Tuning a nanobody against a Bacillus DUF5348 protein

The target was a DUF5348 domain-containing protein from Bacillus.

Target sequence: MKKEMKVEVTEDFSIYDHTGKVLLQEFREGEQYDVKLNDDTWEFICGETVAAEYDQFGKLTVHDCFKVIQ

Starting nanobody, numbered sequentially along the chain: QVQLVESGGGSVQAGGSLRLSCAASGTTLSRYVVGWFRQAPGKEREGVAALRASRGTTYYADSVKGRFTVSLDNAKNTVYLQMNSLKPEDTALYYCAARRPLVNLFFVPENYDYWGQGTQVTVSA

The predicted pose of the binder on its target:
């Protein structure tokens, strides 16, 4: 089971707060992040978003707008 | 490119049931949070239900909790909204939408990347 990875953003996207008016986080294509598996949730959390996770079947799923890099 | 197509809207009397469908193409919904939103004339769009497909977890607005159920058929790449015990207040244009999993914030339309065209639900007294 992979516990750490580096991910790269493949497409710009933004995350807004509960009102929809305040920008909480912005990801730009090409940005790279080191992410660590959260043992309680089985998620690789990257700020306000989930970059990858082990799904309910135990399969590693890398979410849209991210890719795993070496 | 992700496309979402809703169907199953219509007219029903109060107390009745409808099932909305949201069929996806261009991706698999197992990678997304799928949200159902609705908008009545003259009102703001509001979140109704959401499904985090990777976990099988569901979220509901208080106004529909216990009456609506969201589910996924992976084989058909389709999300359903089962609406039971319908009330006139449920009358609205219903949209499905998809976004990347977030830690929170399941009912914020601005965080959804892909939207369907909407399907009308009308509930008469």
């Amino acid at each position: 089971m992979k516990k750490e990875m580096k991910v790269e953003v493949t497409e710009d996207f933004s995350i807004y707060d509960h009102t929809g008016k305040v920008l909480l986080q912005e990801f730009r294509e090409g940005e790279q992040y080191d992410v660590k598996l959260n043992d309680d949730t089985w998620e690789f959390i990257c700020g306000e978003t989930v970059a990858a996770e082990y799904d309910q079947f135990g399969k590693l799923t890398v979410h849209d707008c991210f890719k795993v890099i070496q | 490119q992700v496309q979402l197509v809703e169907s199953g809207g219509g007219s029903v009397q109060a107390g009745g049931s409808l099932r909305l469908s949201c069929a996806a193409s261009g991706t698999t919904l197992s990678r997304y949070v799928v949200g159902w939103f609705r908008q009545a004339p003259g009102k703001e769009r509001e979140g109704v239900a959401a499904l985090r497909a990777s976990r099988g977890t569901t979220y509901y607005a208080d106004s529909v909790k216990g009456r609506f159920t969201v589910s996924l058929d992976n084989a058909k790449n389709t999300v359903y909204l089962q609406m039971n015990s319908l009330k006139p207040e449920d009358t609205a244009l219903y949209y499905c939408a998809a976004r990347r999993p977030l830690v929170n914030l399941f009912f914020v339309p601005e965080n959804y990347d892909y939207w369907g065209q909407g399907t009308q639900v009308t509930v008469s007294a």

Every structure here, and every verdict on whether binding rose or fell, was computed rather than measured.

When V108F was applied to the binder, predicted binding went down. Val108, in the CDR3 loop, had rested against Asp17 and His18 in a target loop. The variant could not be placed on the target with confidence, so it is only an inference that the larger ring lacked room.

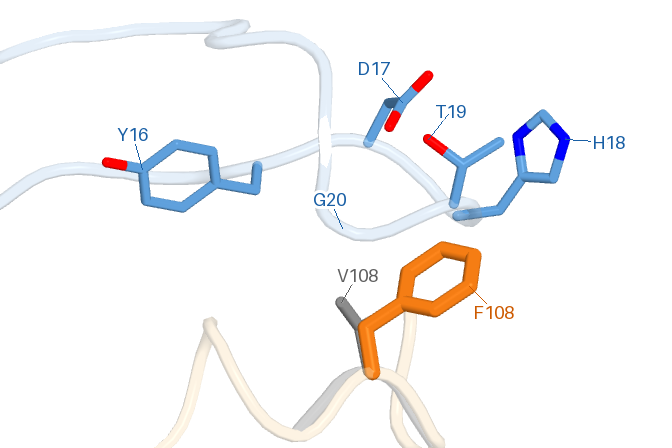
V108F overlaid on the earlier pose near target Asp17 and His18, with the old side chain gray, the new one orange and target residues blue. Here and below, any dashes link polar atoms that lie close in one sampled model; the text goes by what most predictions agree on, which may be fewer bonds.

Introducing N111W lowered modelled binding. Asn111 in CDR3 had touched target Ile15 and Tyr16 and hydrogen-bonded to the Tyr16 backbone. No reliable pose emerged, but a bulky indole is probably a poor substitute for a small amide beside a strand.

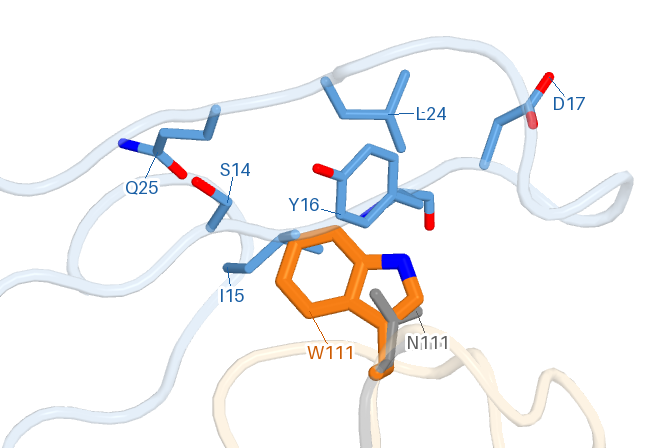
N111W overlaid on the earlier pose, beside target Ile15 and Tyr16.

With R52D/P101Q, the binder was predicted to hold the target less tightly. Arg52 in CDR2 had formed salt bridges with target Glu43 and Glu53, while Pro101 in CDR3 lay against target Val50 and His63. The new pose was uncertain. Aspartate could be repelled by the glutamates, and losing proline could loosen the loop, but neither swap was tried alone.

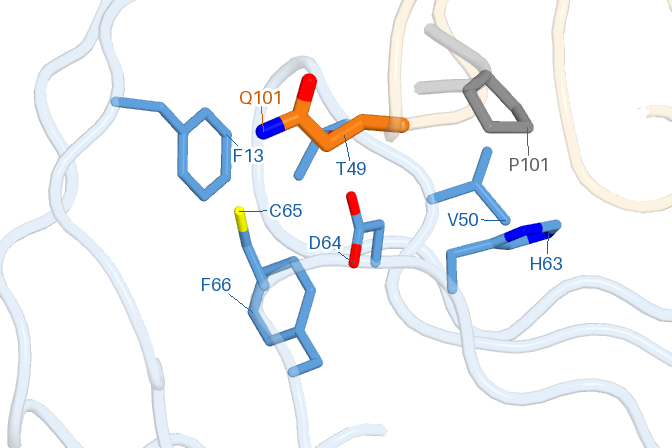
P101Q overlaid on the earlier pose, near target Thr49, Val50 and His63.

Here was the deal with A53S/R100M: it bound better in the prediction and became the working design. In CDR3, Arg100 had leaned on target Phe13, Asp64 and Cys65. Methionine kept those neighbors and added His63, though it gave up a hydrogen bond to the Asp64 backbone. In CDR2, Ala53 had only grazed target Gln56, and Ser53 made no lasting contact. A nonpolar side chain may suit position 100, although the serine could have helped indirectly.

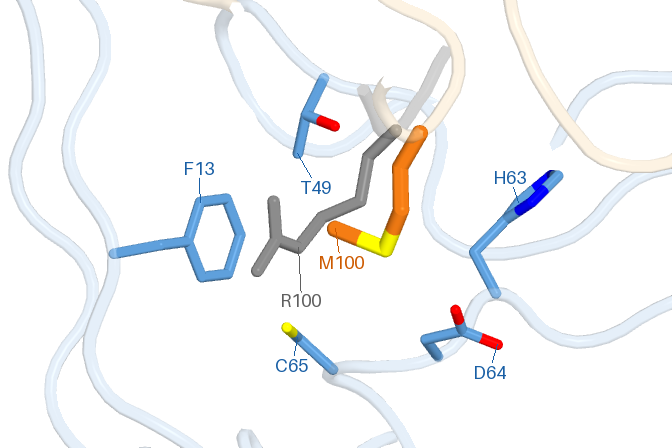
R100M among target Phe13, His63, Asp64 and Cys65.

When R55H/N111K was applied to that design, computed binding dropped sharply. Arg55 in CDR2 had formed a salt bridge with target Glu53 and hydrogen bonds to the backbone of Thr41, Trp42 and Tyr54. Histidine is shorter and mostly uncharged, and lysine may not reproduce the bond from binder Asn111 to target Tyr16. Without a dependable pose, both swaps remained suspects.

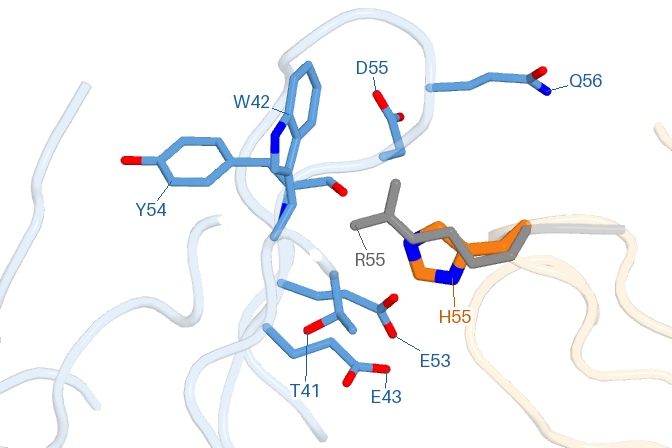
R55H overlaid on the earlier pose, near target Thr41, Trp42, Glu53 and Tyr54.

Introducing R99Y/M100R weakened predicted binding. In CDR3, Arg99 had merely brushed target Ile15 and Thr49, while Met100 covered the patch around target Phe13 and His63. The variant's placement was unclear. Restoring arginine may have undone the earlier gain, or tyrosine may have disturbed the loop.

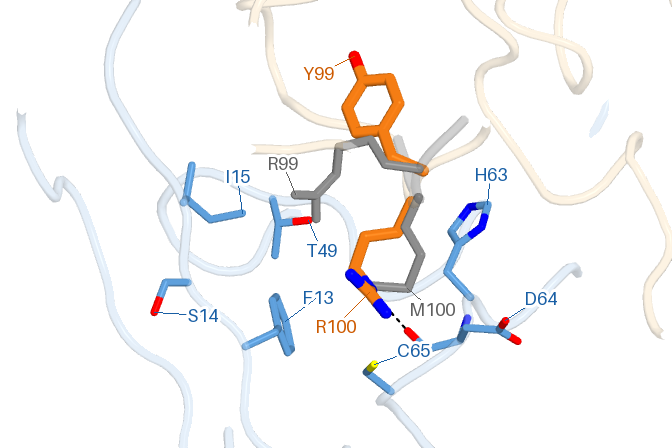
R99Y/M100R near target Phe13, Ile15, Thr49 and His63.

With V103L/L105Y, the binder appeared to grip more tightly in the model, and both CDR3 swaps were carried forward. Leu103 kept valine's contacts with target Ile45 and Glu48, including the backbone hydrogen bond to Glu48, and touched Val50 in place of Thr49. Tyr105 stayed on target Asp17 and His18 and also reached Leu24. The longer side chains plausibly covered more nonpolar surface, though their shares could not be separated. Elsewhere, binder Arg55 gained a salt bridge to target Glu43, while some hydrogen bonds to the target backbone were lost.

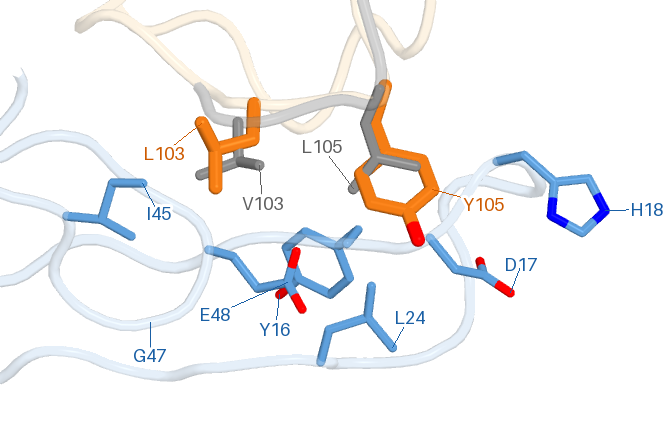
V103L/L105Y with target Asp17, His18, Leu24, Ile45 and Glu48.

For the R55Q/L102H variant, the story was much weaker predicted binding. Glutamine removed the charge that had paired binder Arg55 with target Glu43 and Glu53. Histidine put a polar ring where Leu102 in CDR3 had met target Ile15. Either could have hurt, and there was no trustworthy pose to consult.

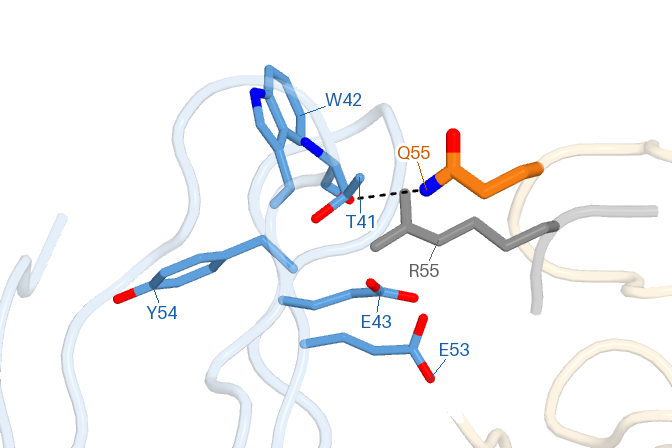
R55Q near target Thr41, Glu43 and Glu53.

When M100F/F106Y was applied, modelled binding went up, and the pair joined the working design. Phe100 touched the same target residues as methionine had: Phe13, His63, Cys65 and Phe66. Position 106, also in CDR3, had no consistent contact before or after, and binder Arg55 lost its bridge to target Glu43. A rigid ring might suit that largely aromatic patch, but the contacts do not explain the gain.

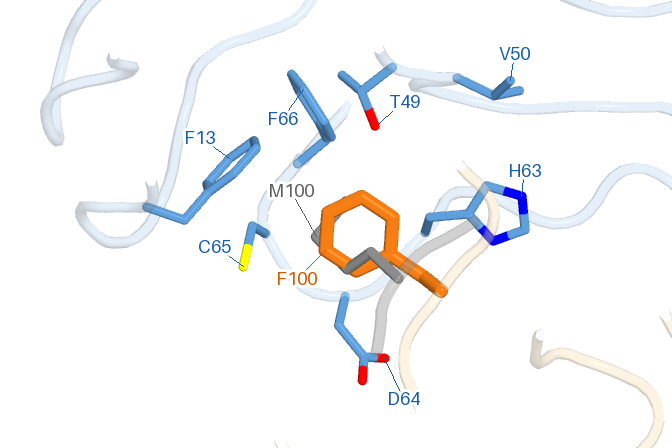
M100F among target Phe13, His63, Cys65 and Phe66.

Introducing L102I/Y105I cut predicted binding substantially. Ile102 actually sat against target Ile15 and Thr49, whereas leucine had by now only skimmed Glu48 and Thr49. Ile105, however, kept just target Asp17, losing the tyrosine's reach to His18 and Leu24, and binder Glu110 slipped off target Gly20. The missing ring is the likelier cause, though this step did not isolate it.

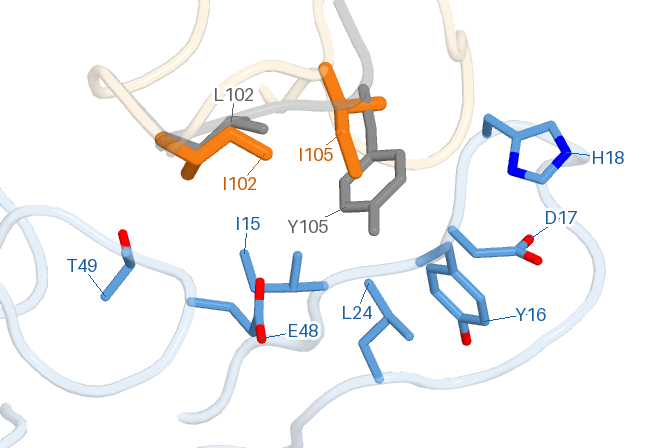
L102I/Y105I with target Ile15, Asp17, His18, Leu24 and Thr49.

With L103Y, the binder was computed to hold on far less tightly. Tyr103 retained the contact with target Ile45 and the backbone hydrogen bond to Glu48, but no longer nestled against that glutamate. Binder Phe100 also lost target Phe66, and new backbone hydrogen bonds from CDR2 to target Gln56 did not make up the difference. A site that accepted valine and leucine may be the wrong shape for a long, flat side chain.

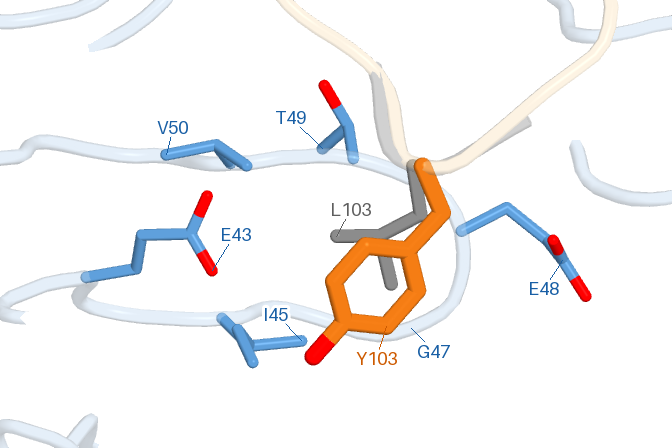
L103Y beside target Ile45, Glu48 and Val50.

The deal with R55N was that it bound far worse in the prediction. Arg55 had been bridging to target Glu53 and hydrogen-bonding to the backbone of Thr41 and Tyr54, while Asn55 held nothing steadily. This swap isolated the position, and it suggests that arginine's reach and charge matter here. That would also fit the earlier variants carrying histidine and glutamine.

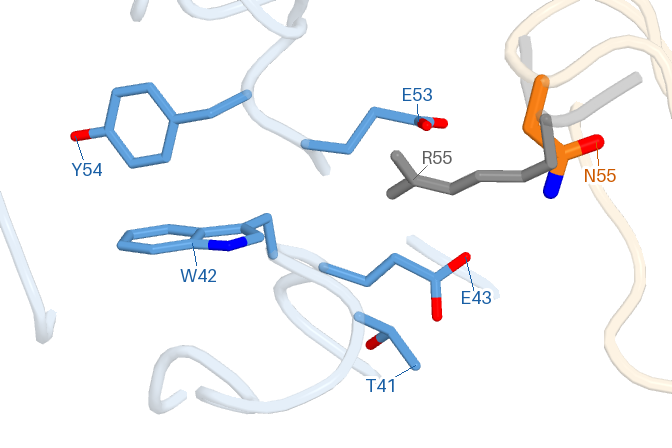
R55N near target Thr41, Glu53 and Tyr54.

When E110Q was applied, predicted binding rose, and the swap was kept. Gln110 in CDR3 lay against target Tyr16 and Gly20, just as glutamate had. The target is acidic, so shedding a negative charge while keeping the shape may have eased repulsion. The interface shifted elsewhere too. Binder Arg31 and Ser53 gained hydrogen bonds to target Val62 and Gln56, respectively. Binder Phe100 left target Phe13, Cys65 and Phe66, and now sat on Val50, Ala52, Thr61, Val62 and His63.

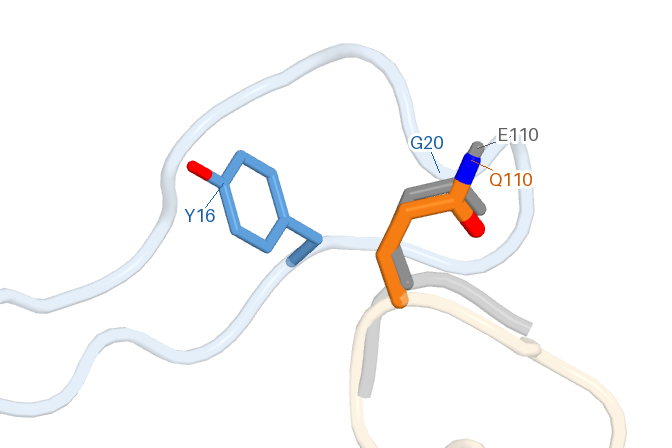
E110Q beside target Tyr16 and Gly20.

Introducing Y105V/N111D lowered computed binding steeply, leaving no convincing pose. Valine is probably too short to span target Asp17, His18 and Leu24 as Tyr105 had. Aspartate, unlike Asn111, cannot donate a side-chain hydrogen bond to the backbone of target Tyr16, and it brings negative charge to an acidic surface. Both may have contributed.

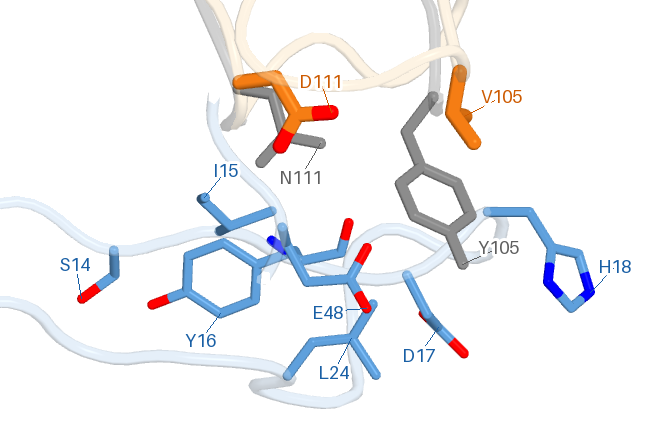
Y105V/N111D overlaid on the earlier pose, near target Tyr16, Asp17, His18 and Leu24.

With F100S, the modelled binder held the target less tightly. Serine kept target His63 and hydrogen-bonded to the Asp64 backbone, but gave up the ring's contacts with Val50, Ala52, Thr61 and Val62. The original Arg100 had bonded to the same backbone, so nonpolar coverage seems worth more here than that polar link.

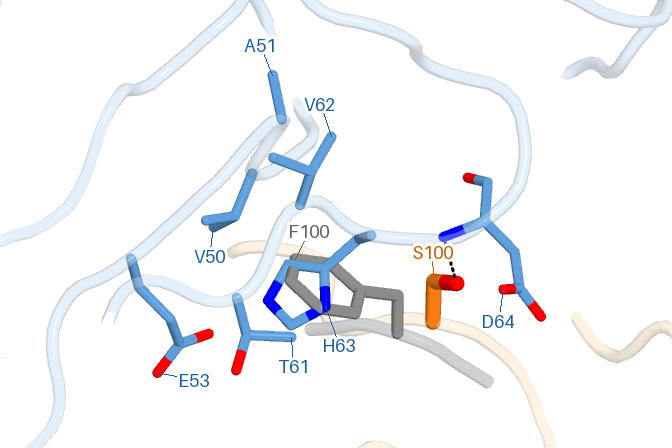
F100S near target Val50, Thr61, Val62, His63 and Asp64.

As for the Y32K/P101M variant, it was predicted to bind worse. In CDR1, Tyr32 had both touched and hydrogen-bonded to target Asp64, and lysine replaced this with a salt bridge. Met101 still touched target Val50 and added His63, but its backbone hydrogen bond went to Thr49 instead of Val50. CDR2 also lost its hold on target Asp55 and Gln56. Whichever swap was responsible, the new charge pair apparently did not offset the rearrangement.

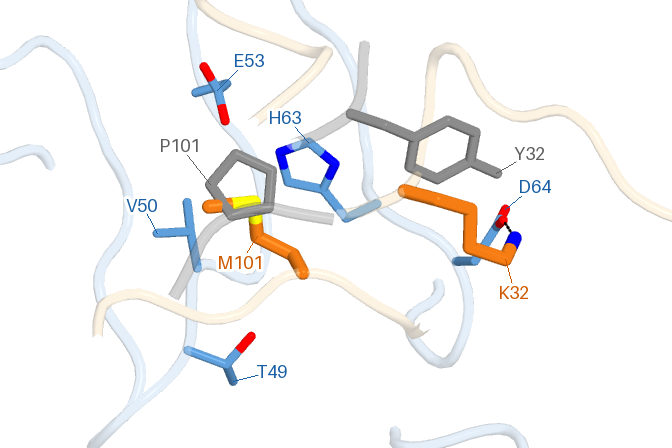
Y32K/P101M with target Thr49, Val50, His63 and Asp64.

The best design overall carried A53S/R100F/V103L/L105Y/F106Y/E110Q. It was predicted to bind far better than the starting nanobody, with a confidently modelled interface.

Final sequence: QVQLVESGGGSVQAGGSLRLSCAASGTTLSRYVVGWFRQAPGKEREGVAALRSSRGTTYYADSVKGRFTVSLDNAKNTVYLQMNSLKPEDTALYYCAARFPLLNYYFVPQNYDYWGQGTQVTVSA

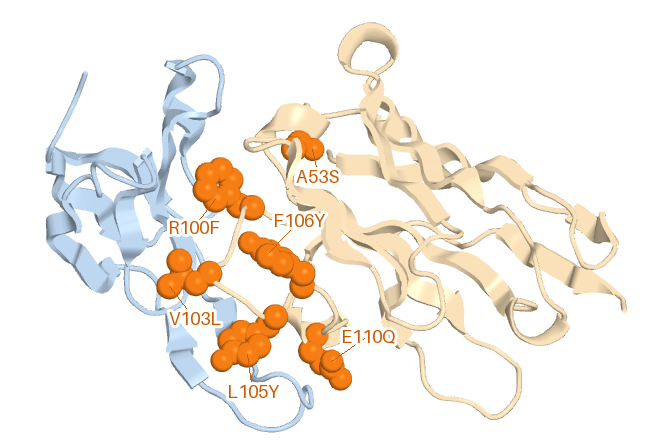
The whole final complex, with the target pale blue, the binder pale orange and side chains that differ from the start as orange spheres.

The predictions favor a binder that meets this target's acidic strands with long, positive side chains. Binder Arg55 was the clearest case, reaching target Glu53 and the nearby backbone, and every variant that replaced it fared far worse. Binder Arg52 paired with target Glu43 and Glu53, while binder Arg31, Tyr32 and Tyr114 held target Asp64.

In CDR3, the predictions favor a large nonpolar residue such as phenylalanine at 100, an aliphatic one such as leucine at 103 against target Ile45, and neutral amides at 110 and 111 along target Tyr16. They also support proline at 101 against target Val50 and tyrosine at 105 reaching target His18 and Leu24, though that evidence came only from paired swaps. They argue against bulky rings at binder positions 103, 108 and 111, against shrinking 55, 100 or 105, and, more tentatively, against bringing extra negative charge to the interface.